The surface this nanobody covers is a patch of helices and loops, mixing aromatic, polar and positively charged side chains, on the C-terminal domain of glutathione S-transferase omega-like 2 from Schizosaccharomyces pombe. All structures and effects described here come from a structural model and, however plausible, remain unverified by experiment.

The target sequence: PSSLRTKIDELNDYFYDTVNNGVYKTGFATTAEAYEKNVRVVFQGLDRLEQVLKESKGPFLLGDHLTETDVRLYTTIVRFDPVYVQHFKCNIGTIRHNYPHINQWLKRLYWKHPAFHETTDFKHIKCHY

The starting nanobody: QVQLVESGGGLVQAGGSLRLSCAVSGRTSSIFIMGWFRQAPGKEREFVAGILAEIGGSYVADSAKGRFTISRDNAKNSVYLQMDSLKPEDTALYYCAAKAKDSSGPGFSLEAVNYWGQGTQVTVSS

Here is the predicted structure of the unmutated complex.
């Protein structure tokens, strides 16, 4: 809904920088110093996402309504453990073990919302990595 | 084994453009990251741009951001570096690089790269 536009823009910008692009900043880091800096930013972003989902009044980031922020984050989070933790060494923690609210949110989107279920290809993701 | 062969280098005026190509052959399914490094005379080899071999996410070094674009063509097993708005400081030997899926070490450091091409010279005159 348009009433959420300002929050959507703020969360999109923050999570794009820290999570969506942050995994690439970490994976392409060319020095140990850059790696350390970038990986901490990724997990700061995940810490905030965990808190947002913990405090949400509904099944989505901003409550009862699915927004573009949920859709955008889903693409990175669904790949996080099998691709970014394993291959980019974004490994301070995992979604499965260290972020229960994010993990629950991911499962809800995949299993209860056909659009996400129909567009996620776990076999392709896992077979490549 | 994986083999990388660069092409497309040459002499260009400042402000001009070049497109580098890297043809990839061999066990291409083992590759996780492809990218470009460069080495100017008297300097260390440095990262320019990288791309995930299968899923397509890419990253460009700050010195080239907004000017260079990395892309791939899986049908041709090739990776490209489009270089626009070239400056004399872009003059260097440009190397194609690949990191295997089972490589040790984080990131795309020189130590993490498993395969290098021979390099192609880019010279930008003022």

Residues are numbered sequentially along each chain, without an antibody numbering scheme. Each mutant is built on and compared with the reference, the best design so far. At first this is the starting nanobody, which the model cannot place on the target with confidence.

Predicted affinity for the target improves after Phe108Tyr, in CDR3. The binder now settles into a defined position, with Tyr108 lying against the target's Phe28 and its backbone hydrogen-bonding to that of the target's Ala29. The swap adds only a hydroxyl, which plays no part in that bond, so the contacts leave the cause of the gain unclear. This mutant becomes the reference.

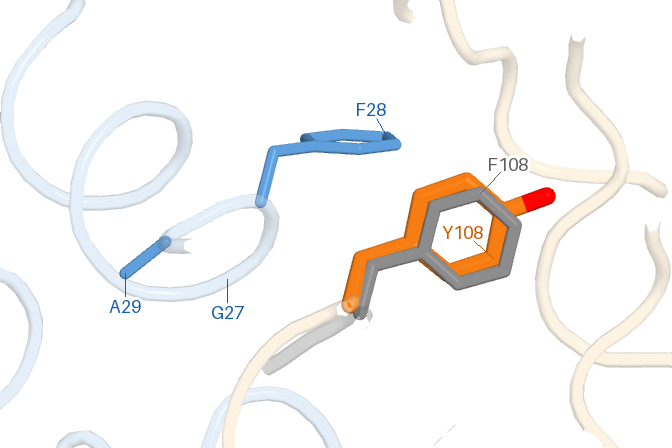
Phe108Tyr beside the target's Gly27, Phe28 and Ala29, with the old side chain gray, the new one orange and target residues blue. Here and below, any dashes link polar atoms that lie close in one sampled model; the description keeps to bonds found in a majority of the models.

The computed effect of Phe32Ala, Leu52Phe and Pro106Gly together is a reduction in binding, and the model can no longer place the binder reliably. In the reference, Phe32 of CDR1 rests on the target's His87, Phe88 and Tyr129, Leu52 of CDR2 on its Tyr24 and Phe88, and Pro106 of CDR3 on its Tyr35 and Lys89. Removing a ring, enlarging a side chain or loosening a loop could each be responsible. The swaps are discarded.

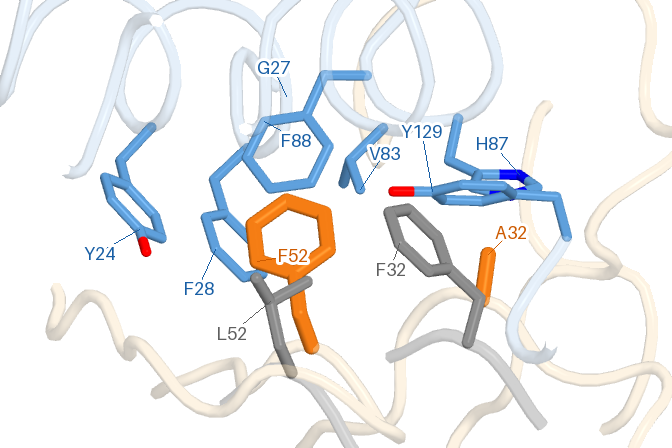
Leu52Phe and Phe32Ala, with target residues including Tyr24, His87, Phe88 and Tyr129.

Leu52Ala alone seems, in the model, to leave complex formation essentially unaffected. Alanine keeps leucine's contact with the target's Phe88 but loses Tyr24, as does the binder's Tyr59. Leucine's bulk appears dispensable, though the reference stays as it is.

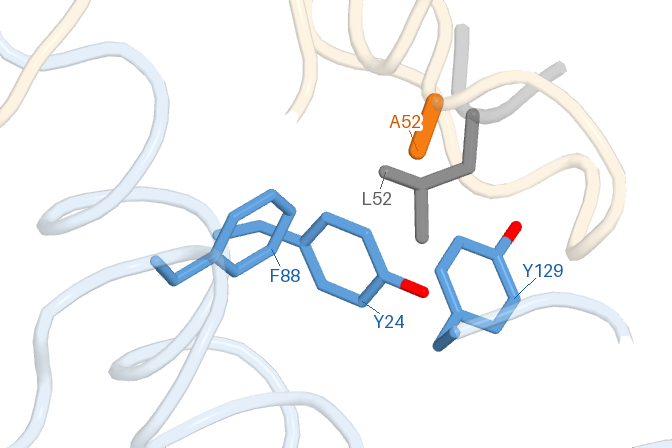
Leu52Ala with the target's Tyr24, Phe88 and Tyr129.

Gly107Thr, in CDR3, is predicted to weaken the association greatly. The glycine only grazes the target's Thr26, Gly27 and Ala29, yet with threonine no reliable placement emerges. Glycine may permit a close approach or a backbone bend that a branched residue cannot, and it is kept.

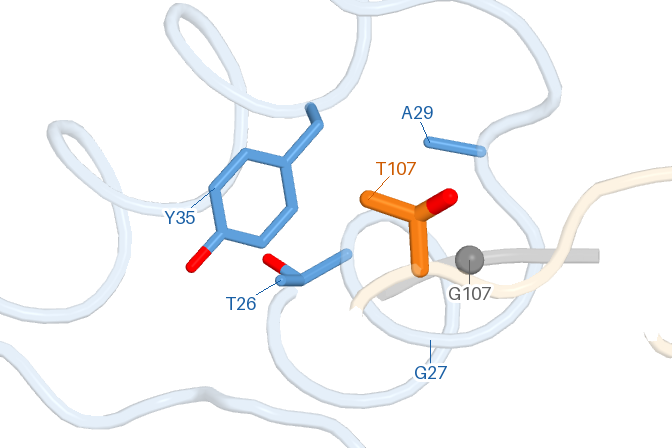
Gly107Thr with the target's Thr26, Gly27, Ala29 and Tyr35.

Under Gly105Gln, also in CDR3, modelled binding is better. Old and new residues alike just brush the target's Lys89, but the binder's Ser103 gains a backbone hydrogen bond to that lysine. Replacing a flexible glycine may steady this part of the loop. The mutant becomes the reference.

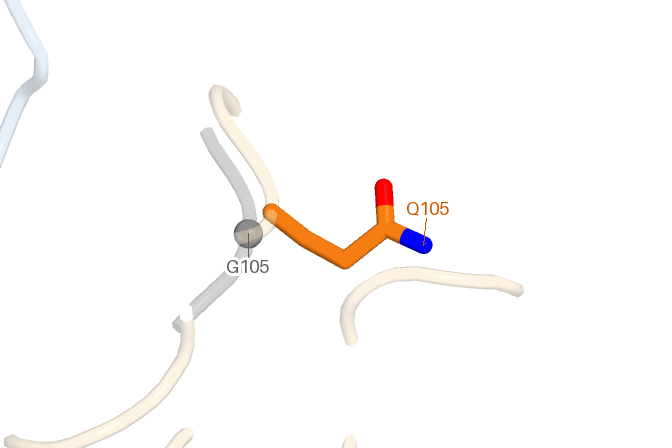
Gly105Gln, with no target residue near enough to be drawn.

With Ser103Asn applied, binding is expected to be maintained. Asparagine gives up serine's hydrogen bond to the target's Lys89 and retains only a faint contact, which suggests that this bond alone does not explain the preceding gain. Serine stays.

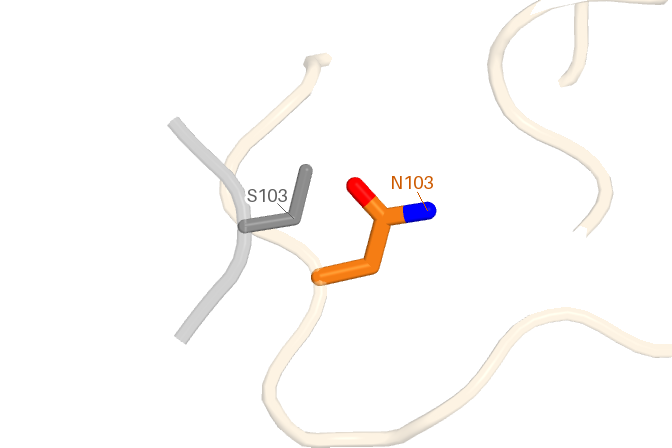
Ser103Asn, with no target residue within drawing range.

Computed affinity improves after Leu52Ala and Ala53Val, both in CDR2. Where leucine pressed on the target's Tyr24 and Phe88, alanine lightly touches these and Phe28. Position 53 makes no lasting contact before or after. Elsewhere, the binder's Phe32, Ile33 and Ile55 gain packing against the target's Val83, Phe88 and Tyr84, respectively, hinting that the loops reseat. Leu52Ala was neutral on an earlier reference, but valine is untested alone, so the credit belongs to the pair. Both are carried forward.

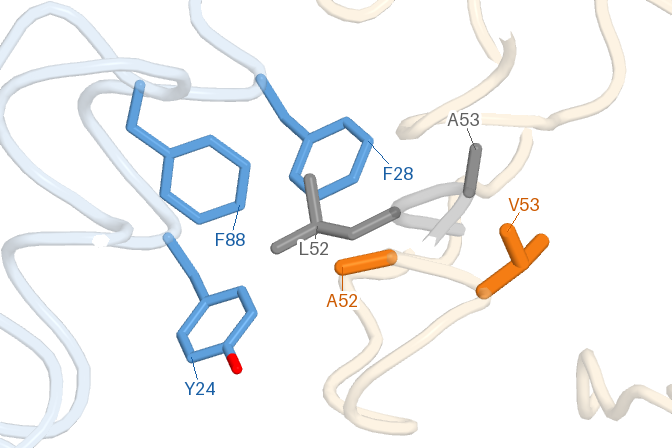
Leu52Ala and Ala53Val with the target's Tyr24, Phe28 and Phe88.

The predicted effect of Ala100Leu, in CDR3, is neutral. Neither side chain engages the target steadily, and a new contact between the binder's Glu54 and the target's His128 brings no evident benefit. The reference is unchanged.

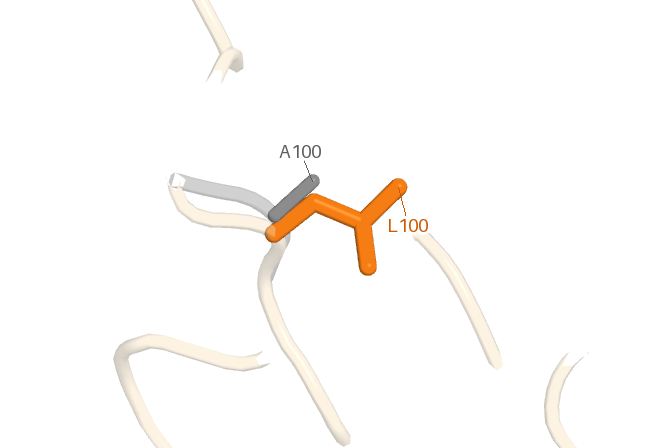
Ala100Leu, with no target residue close enough to appear.

Ile55Tyr in CDR2, combined with Ser109Lys in CDR3, seems to strongly disfavor complex formation in the model. Isoleucine rests on the target's Arg79 and Tyr84, whereas tyrosine keeps Arg79, loses Tyr84 and reaches Val83 and His128. The binder's Glu54 also meets His128. Lysine, like serine, lies against the target's Thr30. The ring may be too bulky or the charge unwelcome, but their effects cannot be separated. Both are dropped.

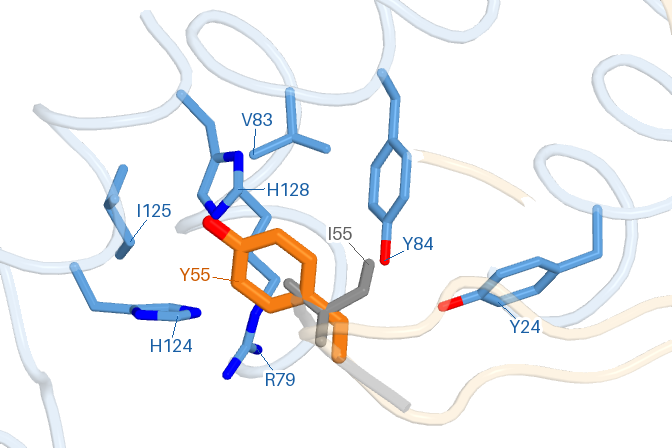
Ile55Tyr among target residues including Arg79, Val83, Tyr84 and His128.

Tyr59Lys, in CDR2, weakens the predicted association. Tyrosine spans the target's Tyr24, Lys25 and Phe28, while lysine holds only Phe28, and the binder's Ile55 picks up Tyr24. A flexible chain probably covers this surface less well than a flat ring, and its charge may be repelled by the target's Lys25. Tyrosine stays.

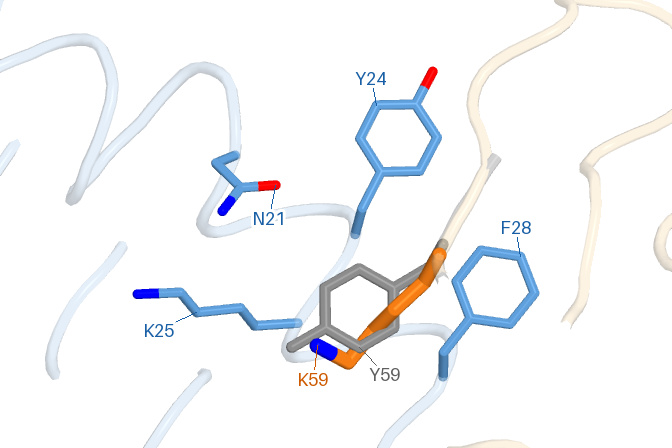
Tyr59Lys with the target's Asn21, Tyr24, Lys25 and Phe28.

Under Ile55Asp, computed binding is worse. Aspartate hydrogen-bonds to the target's Tyr24 and Tyr84 and packs against Tyr24 and Arg79, but gives up isoleucine's nonpolar contact with Tyr84. The new bonds presumably fail to repay the cost of stripping water from a charged group, even beside an arginine. Isoleucine is retained.

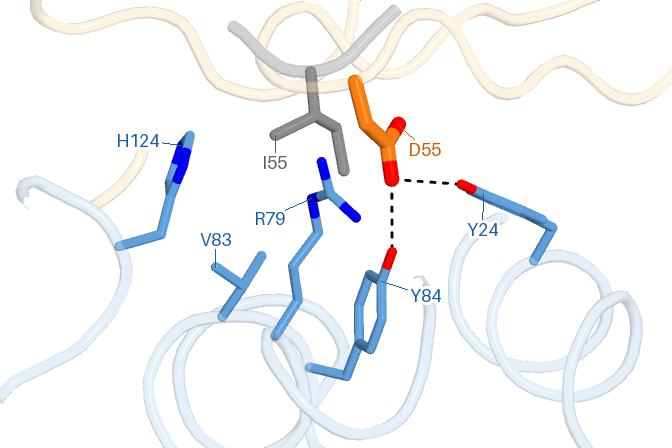
Ile55Asp with target residues including Tyr24, Arg79 and Tyr84.

With Phe32Ile applied, predicted binding holds roughly steady. Phenylalanine contacts the target's Val83, His87 and Phe88, and isoleucine only His87. Meanwhile the binder's Ala52 gains packing on the target's Phe88, and its Lys101 loses His87. The ring appears unnecessary here, but the reference keeps it.

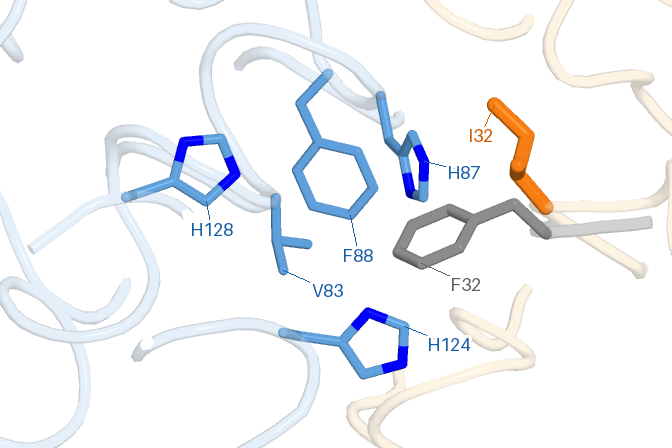
Phe32Ile with target residues including Val83, His87 and Phe88.

Modelled affinity after Gly107Thr, now tried on the current reference, is sharply reduced. This time the binder can be placed. Glycine skims the target's Thr26, Gly27, Ala29 and Tyr35, while threonine's light contacts shift to the target's Ala29, Thr30, Thr31, Ala32 and Tyr35. The binder's Tyr59 and Lys101 lose the target's Tyr24 and His87, respectively, although its Ile55 gains Tyr24. The added side chain plausibly nudges the whole binder out of position, and glycine remains.

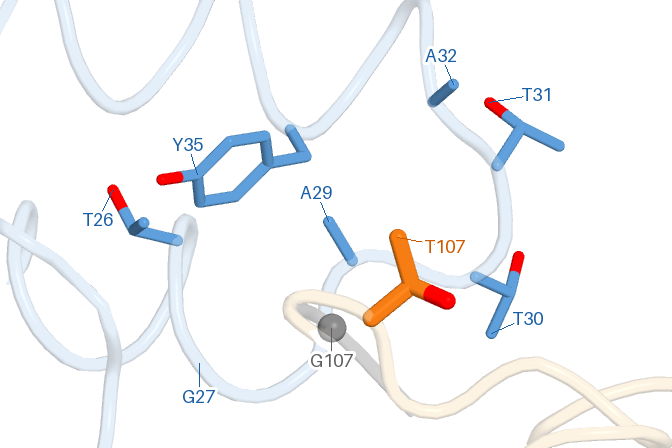
Gly107Thr with target residues including Ala29, Thr30, Thr31, Ala32 and Tyr35.

The predicted effect of Ser29Phe in CDR1, Ile51Leu in CDR2 and Ala100Leu in CDR3 is an improvement. Binder positions 29 and 100 make no steady target contact either way, and position 51 still only grazes the target's Phe28. The binder's Ala52, Ile55 and Tyr59 gain the target's Phe88, Val83 and Asn21, respectively, while its Phe32 loses Val83, His87 and Phe88. The effect looks indirect, perhaps through loop shape. Ala100Leu alone was neutral, so at least one companion swap seems necessary. All three enter the reference.

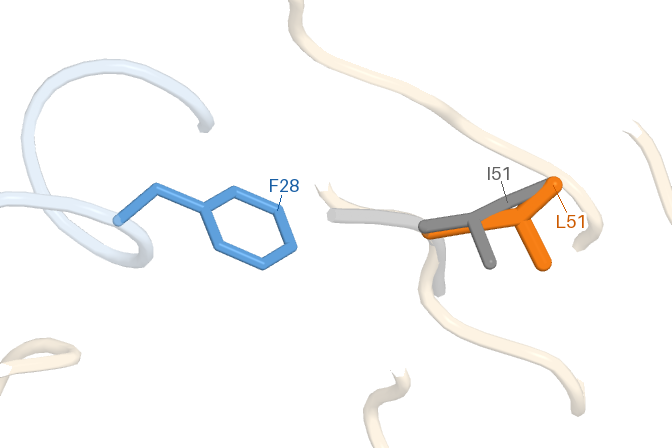
Ile51Leu beside the target's Phe28.

Met34Ile in CDR1, with Leu51Ser and Ile55Val in CDR2, seems to disfavor the modelled complex. Binder positions 34 and 51 remain in slight contact with the target's Phe28. Isoleucine at 55 sits against the target's Val83 and Tyr84, whereas the shorter valine merely brushes Tyr24, Arg79 and Tyr84. That lost packing could explain the decline, as could disturbed loop support from the other swaps. None is kept.

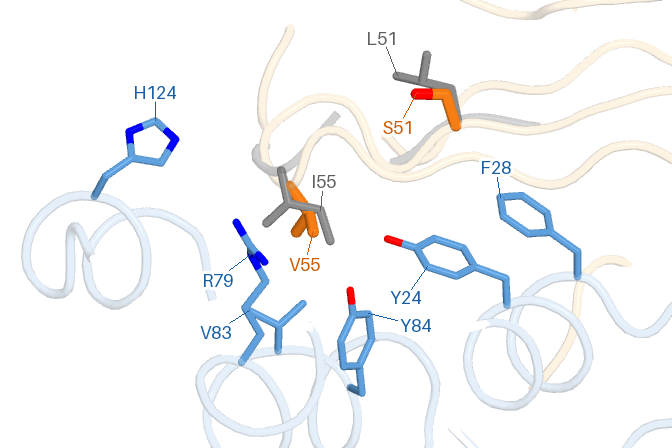
Ile55Val and Leu51Ser with target residues including Tyr24, Phe28, Arg79 and Tyr84.

The best design overall carries Ser29Phe, Ile51Leu, Leu52Ala, Ala53Val, Ala100Leu, Gly105Gln and Phe108Tyr. It is predicted to bind far better than the starting nanobody, with a confidently modelled interface.

Its sequence: QVQLVESGGGLVQAGGSLRLSCAVSGRTFSIFIMGWFRQAPGKEREFVAGLAVEIGGSYVADSAKGRFTISRDNAKNSVYLQMDSLKPEDTALYYCAAKLKDSSQPGYSLEAVNYWGQGTQVTVSS

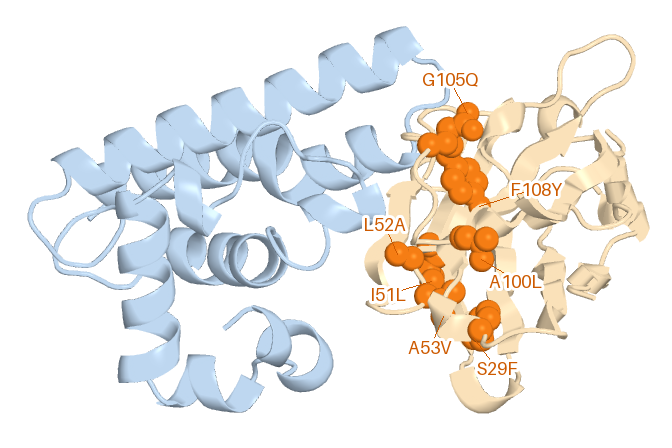
The whole final complex, with the target pale blue, the binder pale orange and side chains that differ from the start as orange spheres.

For this target, the predictions favor aromatic and nonpolar cover around its Phe28, supplied by the binder's Ile33, framework Phe47, Tyr59 and Tyr108. Tyr59 also spans the target's Asn21, Tyr24 and Lys25, while Tyr108 adds a backbone bond to its Ala29. The target's Phe88 is met by the binder's Ile33 and a small Ala52, and its Val83 and Tyr84 suit a medium-sized hydrophobic side chain, isoleucine, at binder position 55.

In CDR3, the model favors glutamine over glycine at 105 and glycine over threonine at 107. Between them, Pro106 rests on the target's Tyr35 and Lys89. The binder's Lys101, Ser103 and Ser109 complete the interface at the target's His87, Lys89 and Thr30. Binder positions 32 and 103 tolerate some change, and swaps with little direct contact can help in combination. The predictions argue against aspartate at 55, lysine at 59 and, most strongly, threonine at 107. Tyrosine or valine at 55 and lysine at 109 are suspect too, although they were only tried alongside other swaps.